A loop tyrosine, just past the end of a helix, lay at the center of the site modelled on the target, a helix-turn-helix family protein from Gammaproteobacteria. The binder was a nanobody (VHH). All structures and binding effects described here came from computation rather than measurement.

Target sequence: MTPLRSIRMRRKLSLAVVAEAAGTDAGNLSRIETGKQRTTPQLAESLSAYFGNEISELQILYPERFSEKNDSKNSLNEKA

Starting binder: QVQLQESGGGLVQAGGSLRLSCAASGYISDDAVYGWYRQAPGKEREFVAAIRGEDDIIYADSVKGRFTISRDNAKNTVYLQMNSLKPEDTAVYYCAAIEPEDWNIEYWGQGTQVTVSS

Folding the sequences together gives this model.
Amino acid sequence: MTPLRSIRMRRKLSLAVVAEAAGTDAGNLSRIETGKQRTTPQLAESLSAYFGNEISELQILYPERFSEKNDSKNSLNEKA
Amino acid sequence: QVQLQESGGGLVQAGGSLRLSCAASGYISDDAVYGWYRQAPGKEREFVAAIRGEDDIIYADSVKGRFTISRDNAKNTVYLQMNSLKPEDTAVYYCAAIEPEDWNIEYWGQGTQVTVSS
């Protein structure tokens, strides 16, 4: 889950509400927050500002999934 | 732990060029995202350019064609080549970096002043 999608869902905001506030549409925002489409610097600034800069423009421009290392996934806990 | 330090700012005449550097101390991965931002007096900080890896580059519309961002991973350094400078480019320029795997931590430099005289 990208940082943008995480903050939107944590704040219980719909795609439509955030998209309207940032000057885009819900379909475009959905593609951006799922990493299917690159956003523009202008839209990244609007989105970051909407969230009070709690999420940086760089996180929006270069979306990244959460690190697999933070999940309890590695079966081999042998790395002492 | 990671510290960013900008250098290369100064006073230049309109139409001139400057090259800013952002050196990272400590470990930062080759896949980190670096960004350049600027803030003029009385204005909000604005995005200038960003780079991930060596070739995934984004520019603000206001600097496209005039500024070039580049990265030297061997030196842990990101550059901003600024050509055709205008008085409107006058600002403190900040470098920022974020690790893809630890994106809750964003590193910032202290800034370097760029002044473009008309």
């Amino acid at each position: 889950m990208t940082p943008l999608r995480s903050i939107r869902m944590r704040r219980k905001l719909s795609l439509a509400v955030v998209a309207e506030a940032a000057g885009t549409d819900a379909g475009n925002l959905s593609r951006i927050e799922t990493g299917k489409q690159r956003t523009t610097p202008q839209l990244a600034e609007s989105l970051s500002a909407y969230f009070g800069n709690e999420i940086s423009e760089l996180q929006i421009l270069y979306p990244e999934r959460f690190s697999e290392k933070n999940d309890s996934k590695n079966s081999l806990n042998e790395k002492a | 732990q990671v510290q960013l330090q900008e250098s290369g700012g100064g006073l230049v005449q309109a139409g001139g060029s400057l090259r800013l550097s952002c050196a990272a101390s400590g470990y930062i991965s080759d896949d980190a995202v670096y960004g350049w931002y600027r803030q003029a007096p009385g204005k909000e900080r604005e995005f200038v350019a960003a780079i991930r890896g060596e070739d995934d580059i984004i520019y603000a519309d206001s600097v496209k064609g005039r500024f070039t961002i580049s990265r030297d991973n061997a030196k842990n350094t990101v550059y901003l080549q600024m050509n055709s400078l205008k008085p409107e480019d006058t600002a403190v320029y900040y470098c920022a970096a974020i690790e893809p795997e630890d994106w809750n931590i964003e590193y910032w430099g202290q800034g370097t002043q760029v002044t473009v005289s008309s």

Residues were numbered sequentially along each chain, not by an antibody scheme. Initially the tyrosine, target Y62, was surrounded by binder V33 of CDR1 and A50, R52, D56 and I58 of CDR2. Binder framework residue F47 lay against target P41, E45 and L61, while CDR3 reached target P3, S56, Q59 and F66. Each trial mutated the reference, meaning the best design up to that point, and was compared with it.

Trial 1 combined I51W in CDR2 with P100Y in CDR3, replacing residues that only grazed target Y62 and R65, respectively. The pair was predicted to be strongly detrimental to binding. No reliable complex emerged. The bulky rings may have disturbed the binder's loops, but their effects could not be separated.

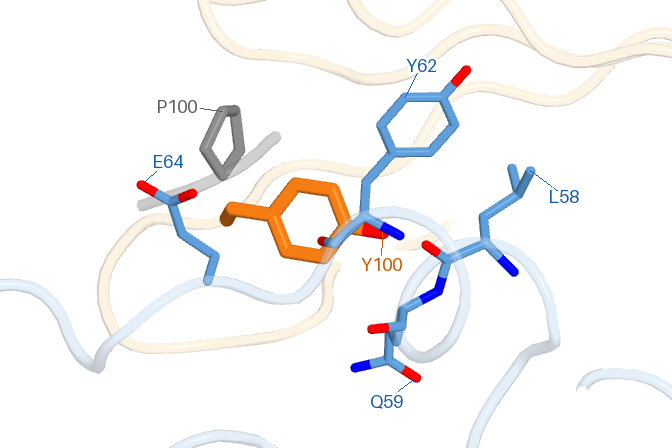
P100Y overlaid on the earlier pose, with the old side chain gray, the new one orange, and target L58, Q59, Y62 and E64 blue. Throughout, dashed lines are the polar contacts of just the one model drawn; the text follows the consensus of the predictions, so the two can differ.

Trial 2 made I98L in CDR3, where isoleucine rested against target Q59. Compared with the reference, it produced roughly equivalent predicted binding and was not retained. Leucine touched target L58 and F66 as well as Q59, without evident benefit from the wider contact.

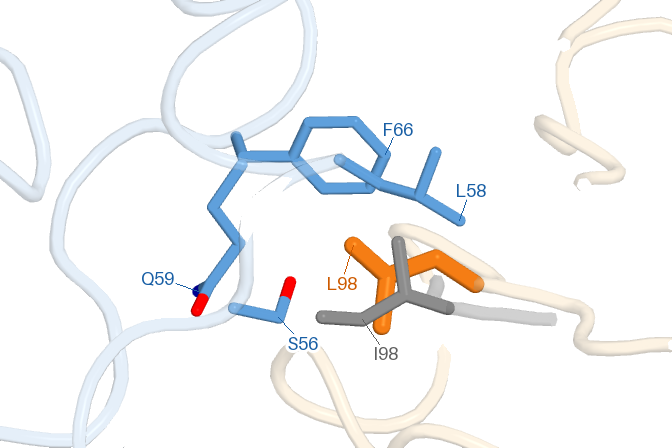
I98L with target S56, L58, Q59 and F66.

Trial 3 paired I98N with W103K in CDR3. I98 contacted target Q59, while W103 lay against target P3 and F66 and hydrogen-bonded through its backbone to Q59. Computed binding went down, and the binder could not be placed with confidence. Exchanging hydrophobic side chains for polar ones plausibly cost packing, although neither mutation could be blamed individually.

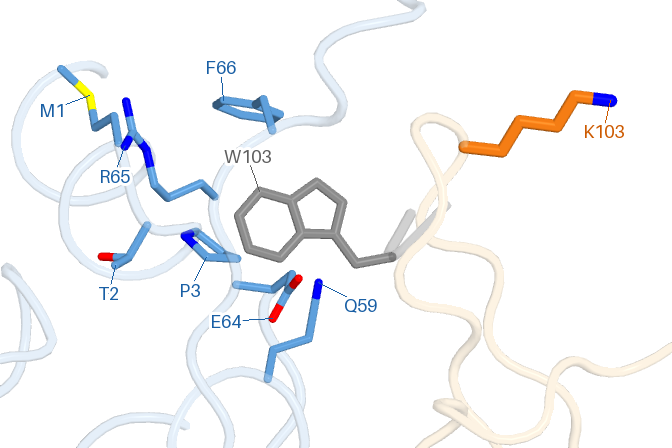
W103K overlaid on the earlier pose, with target residues including P3, Q59 and F66.

Trial 4 introduced E99L at a CDR3 position lacking any persistent target contact. It yielded a tighter predicted binder, which became the reference. Leucine also stayed off the target, but framework Y37 gained a hydrogen bond to the target L58 backbone, and binder F47 gained packing against target E57 and L58. The benefit was probably indirect, perhaps through altered loop shape or reduced negative charge.

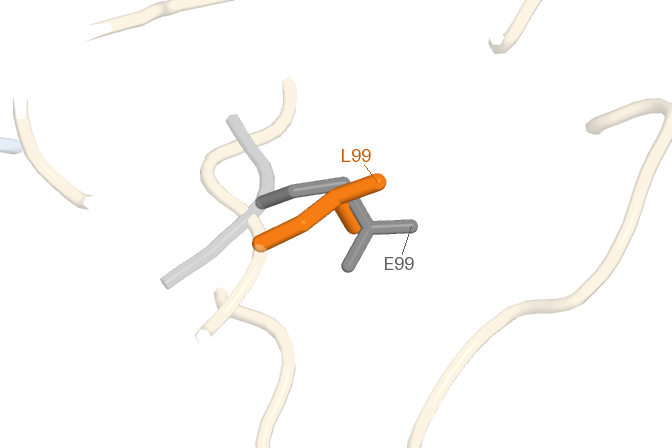
E99L, with no target residue near enough to be drawn.

Trial 5 tested W103K alone. The tryptophan now touched target P3 and E64 and hydrogen-bonded to Q59 and the Y62 backbone. Relative to the reference, the mutant was expected to bind worse. Lysine contacted only target F66, and binder Y37 lost its hold on target E57 and L58. A flexible, charged chain apparently could not replace the broad indole ring.

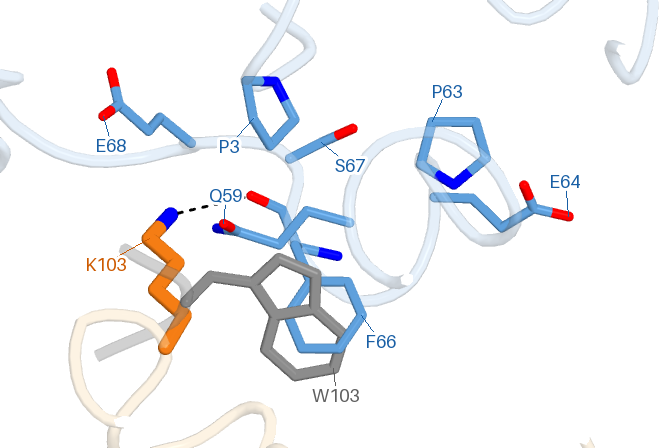
W103K with target residues including P3, Q59, E64 and F66.

Trial 6 placed I51P in CDR2, where isoleucine made marginal contact with target Y62. With this mutation, the binder was predicted to bind far worse. No dependable pose was obtained. Proline lacks a backbone amide hydrogen and may have distorted the strand carrying binder A50 and R52, both of which contacted Y62.

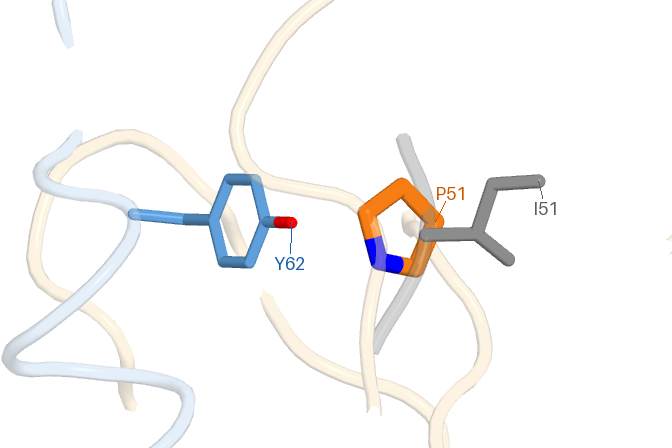
I51P overlaid on the earlier pose, beside target Y62.

Trial 7 repeated I98L, now alongside L99, with the isoleucine contacting target L58 and Q59. The mutation was computed to be beneficial and was carried forward. Leucine kept the same partners, and binder D61 lost a hydrogen bond to target Q42, so the contacts did not explain the gain. The contrast with trial 2 suggested that the preferred shape at position 98 depended on its neighbor.

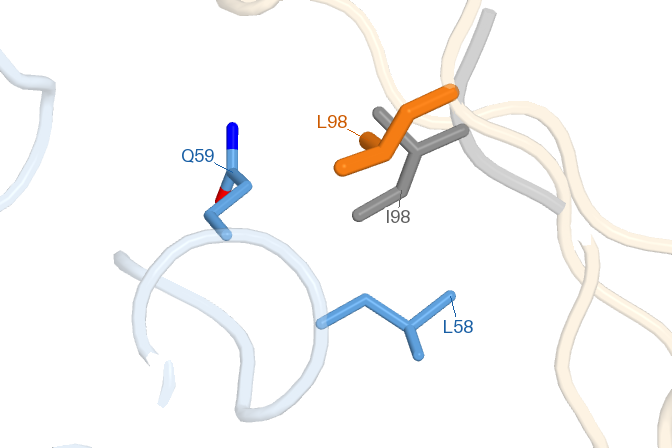
I98L with target L58 and Q59.

Trial 8 made E106T in CDR3, where glutamate hydrogen-bonded to target S56. It produced about the same modelled binding, leaving the reference unchanged. Threonine sat against S56 and hydrogen-bonded to both S56 and Q59, while binder Y37 switched its hydrogen bonding from target S56 to E57. These gains and losses may have balanced.

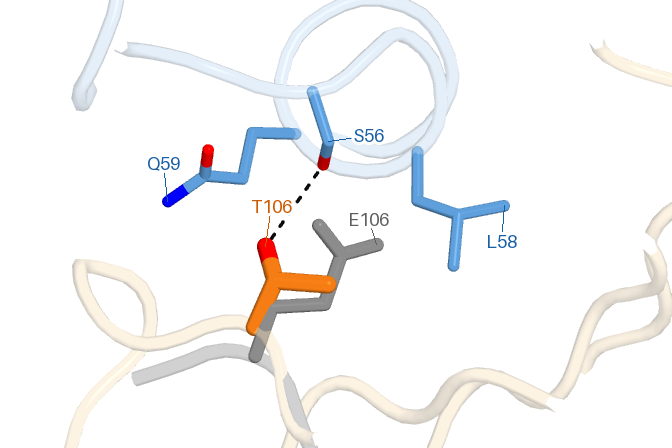
E106T with target S56, L58 and Q59.

Trial 9 applied D102L to a CDR3 aspartate with no stable partner on the target. Predicted binding fell. Leucine found no partner either, but the binder shifted, losing the contacts of Y37, F47 and W103 with target S56, E57 and the Y62 backbone, respectively. The aspartate may have supported the loop conformation that positioned W103.

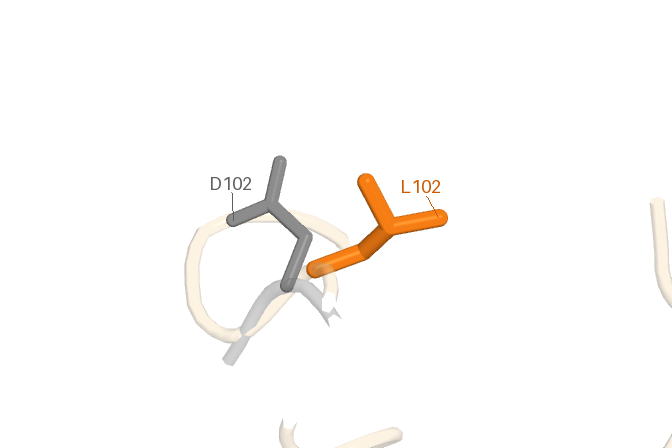
D102L, with the old binder overlaid on the new pose and no target residue within drawing range.

Trial 10 combined I58Y in CDR2 with E106T. I58 lay against target R38, P41, L61 and Y62, and E106 hydrogen-bonded to target S56. Together the mutations yielded a tighter computed binder, and both entered the reference. Tyrosine preserved the packing against P41, L61 and Y62 and hydrogen-bonded to R38, while T106 again engaged S56 and Q59. Binder Y37 switched as in trial 8, and F47 gained contact with target E45. Because E106T alone had been neutral, the gain probably required the tyrosine, whose ring and hydroxyl suited a nonpolar patch with a polar edge, although cooperation with T106 remained possible.

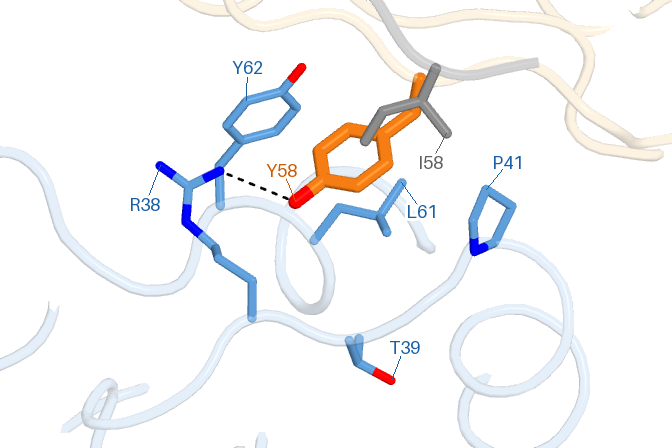
I58Y with target R38, T39, P41, L61 and Y62.

Trial 11 joined N104T and T106I in CDR3. The N104 backbone hydrogen-bonded to target Q59, and T106 to target S56 and Q59. The variant was expected to bind far worse than the reference, and its placement was uncertain. Isoleucine lacks threonine's hydroxyl, and branching at position 104 could have strained the loop; either might have been responsible.

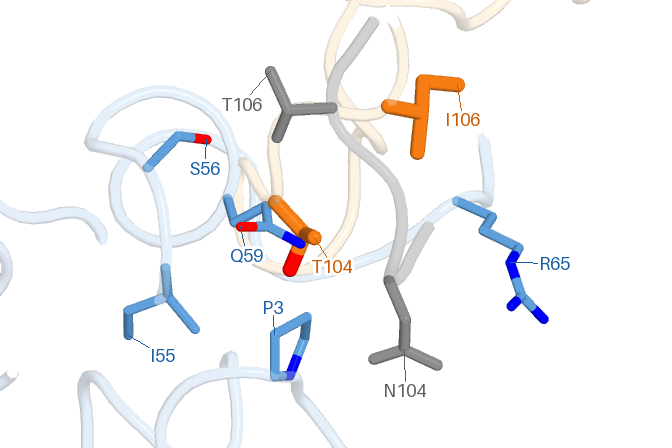
N104T and T106I overlaid on the earlier pose, with target P3, I55, S56, Q59 and R65.

Trial 12 made D30S in CDR1, at a residue without lasting target contact. With serine there, the binder was predicted to bind worse. Serine likewise stayed clear of the target. Binder R52 gained a salt bridge to target E64 and W103 reached target F66, but binder D56 also approached the like-charged E64. That repulsion may have contributed, though the contacts gave no clear explanation.

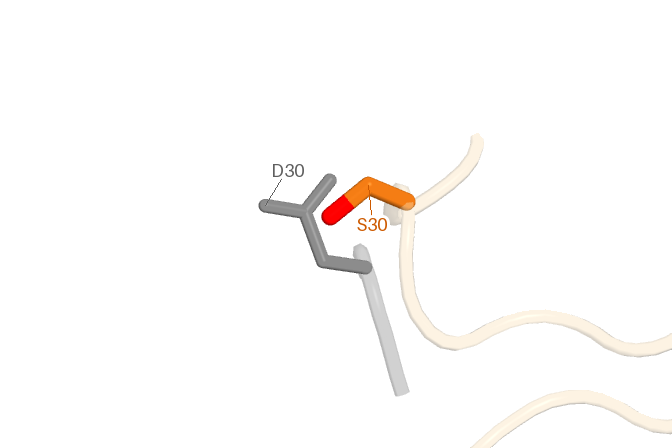
D30S, with no target residue close enough to appear.

Trial 13 paired Y59M in CDR2 with L98Y in CDR3. Y59 brushed target P41, and L98 rested on target L58 and Q59. The combination was modelled as highly detrimental. Methionine remained peripheral, whereas Y98 additionally reached target F66. Binder Y37 and W103 lost their hydrogen bonds to the target backbone, and target R65 gained a salt bridge with binder D31 but came near the like-charged R52. The larger ring may have crowded the interface, although it was not tested alone.

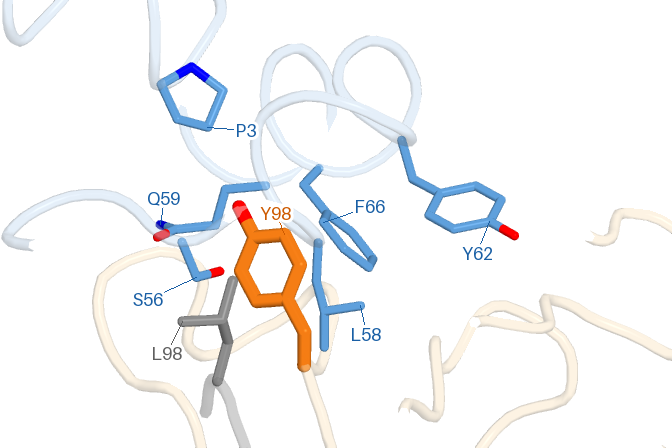
L98Y with target residues including L58, Q59, Y62 and F66.

Trial 14 introduced W103Y, where tryptophan lay against target E64 and R65 and hydrogen-bonded to Q59 and the Y62 backbone. It produced looser predicted binding. Tyrosine retained the Q59 bond and the E64 contact but lost Y62 and R65, suggesting that a smaller aromatic ring reproduced only part of the indole's role.

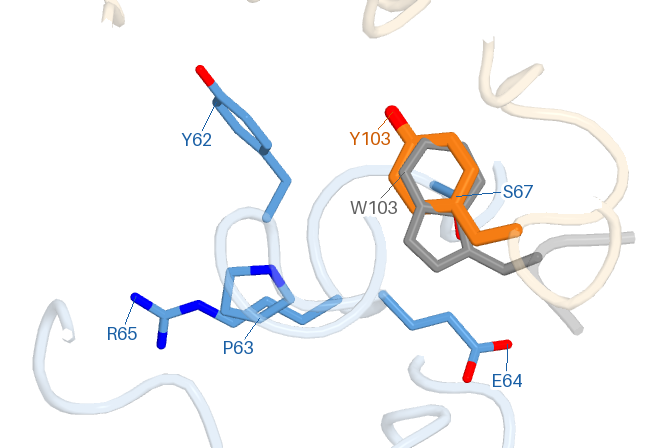
W103Y with target Y62, P63, E64, R65 and S67.

Trial 15 made A50R in CDR2, where alanine sat against target Y62. Computed binding dropped sharply, and no credible arrangement of the complex was found. The space beside Y62 probably accommodated a methyl group but not a long, charged side chain, particularly near target R38.

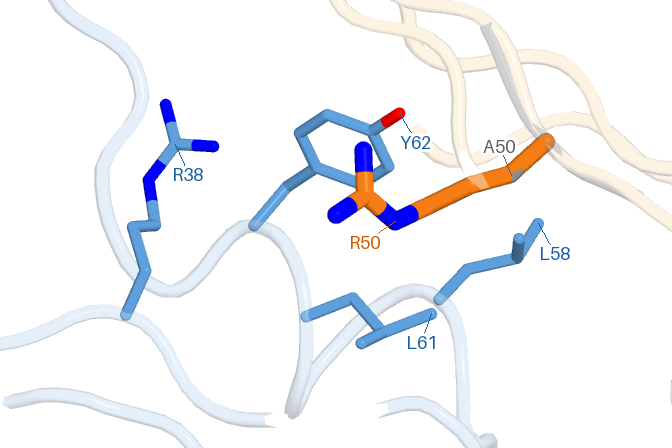
A50R overlaid on the earlier pose, with target R38, L58, L61 and Y62.

Trial 16 applied W103G to the tryptophan spanning target Q59, Y62, E64 and R65. It yielded a far looser binder in the prediction. Glycine held no consistent contact, not even the backbone bond to Q59, so the indole probably steadied the loop as well as supplying packing surface.

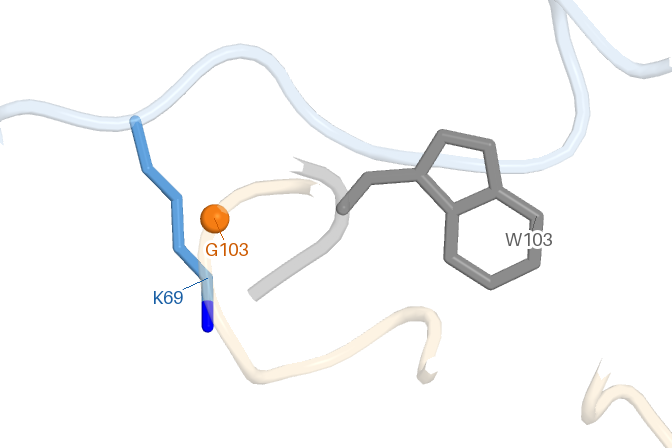
W103G, with the old binder overlaid on the new pose and target K69 drawn.

Trial 17 combined R52Q and Y58R in CDR2. R52 touched target Y62 and hydrogen-bonded to the E64 backbone, while lying near the like-charged R38. Y58 hydrogen-bonded to target R38 and covered P41, L61 and Y62. Relative to the reference, the pair was expected to bind much worse. Q52 kept only Y62. R58 contacted Y62 and the target T39 backbone, but gave up P41 and L61 and brought positive charge against R38. Repulsion and lost contacts plausibly both contributed.

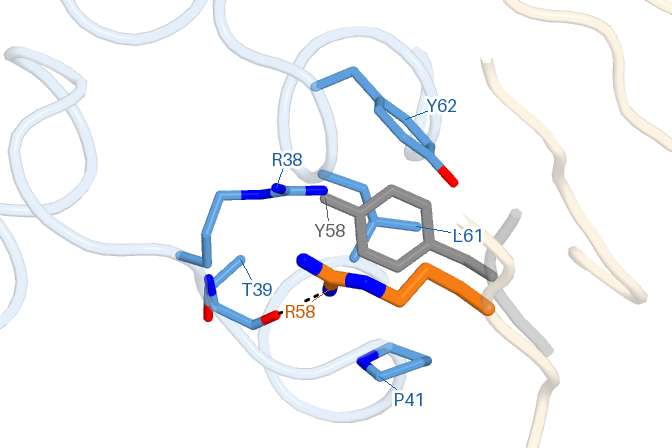
Y58R with target R38, T39, P41, L61 and Y62.

Trial 18 paired R52L with D102W. R52 engaged target Y62 and E64 as before, and D102 now skimmed target R65. With both mutations, the binder was predicted to bind far worse. L52 lay against Y62 and R65 without the E64 bond, and W102 had no regular partner. The pose moved, and binder Y37 and W103 lost their hydrogen bonds to the target backbone. New packing against target R65 and F66 apparently did not compensate, and neither mutation's share was isolated.

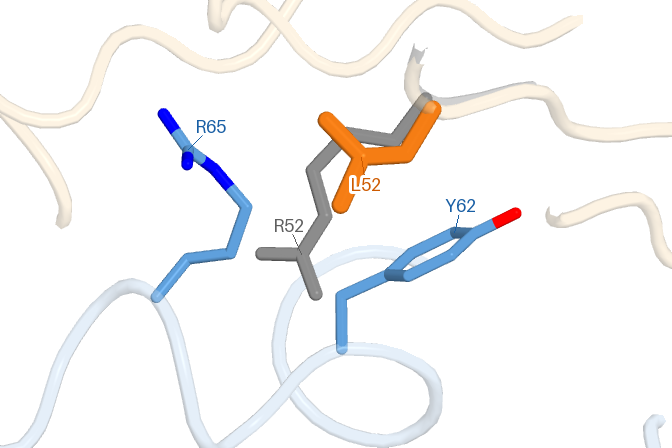
R52L, with the old binder overlaid on the new pose, beside target Y62 and R65.

The best design overall was that of trial 10, which carried I58Y, I98L, E99L and E106T. It had a confidently modelled interface and was predicted to bind far better than the starting binder.

Final binder: QVQLQESGGGLVQAGGSLRLSCAASGYISDDAVYGWYRQAPGKEREFVAAIRGEDDIYYADSVKGRFTISRDNAKNTVYLQMNSLKPEDTAVYYCAALLPEDWNITYWGQGTQVTVSS

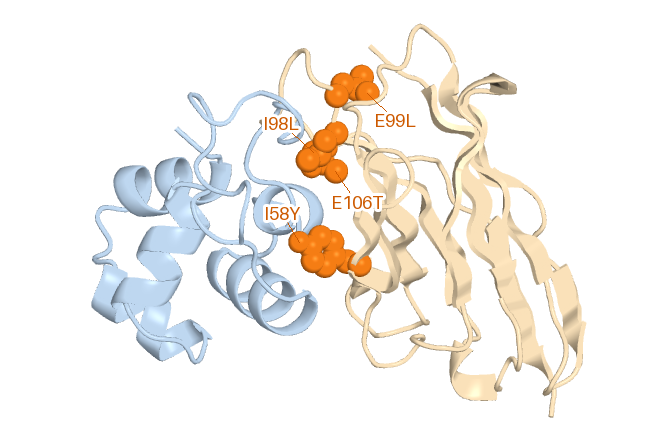
The whole final complex, with the target pale blue, the binder pale orange and side chains differing from the start as orange spheres.

Overall, the predictions favored a binder that enclosed target Y62 with V33, a small residue at position 50, R52, D56 and Y58. Nearby target R38 suited an acidic or hydrogen-bonding partner, as binder D56 and Y58 provided. Framework aromatics Y37 and F47, never varied, covered the helical surface around target P41, E45, E57, L58 and L61. In CDR3, tryptophan at position 103 outperformed every replacement tried, and leucine was favored at 99 and, once that was present, at 98 against target L58 and Q59. Target S56 accepted either threonine or glutamate at binder position 106.

The predictions disfavored arginine at binder position 50, proline at 51, and the tested replacements of D30 and D102, even though those aspartates had little or no target contact. Asparagine or tyrosine at 98, arginine at 58, isoleucine at 106 and loss of R52 also fared poorly, though each was tested only in a pair. Added contact with target F66 never accompanied an improvement, whereas designs that lost the hydrogen bonds from binder Y37 or W103 to the target backbone were consistently predicted to bind less well.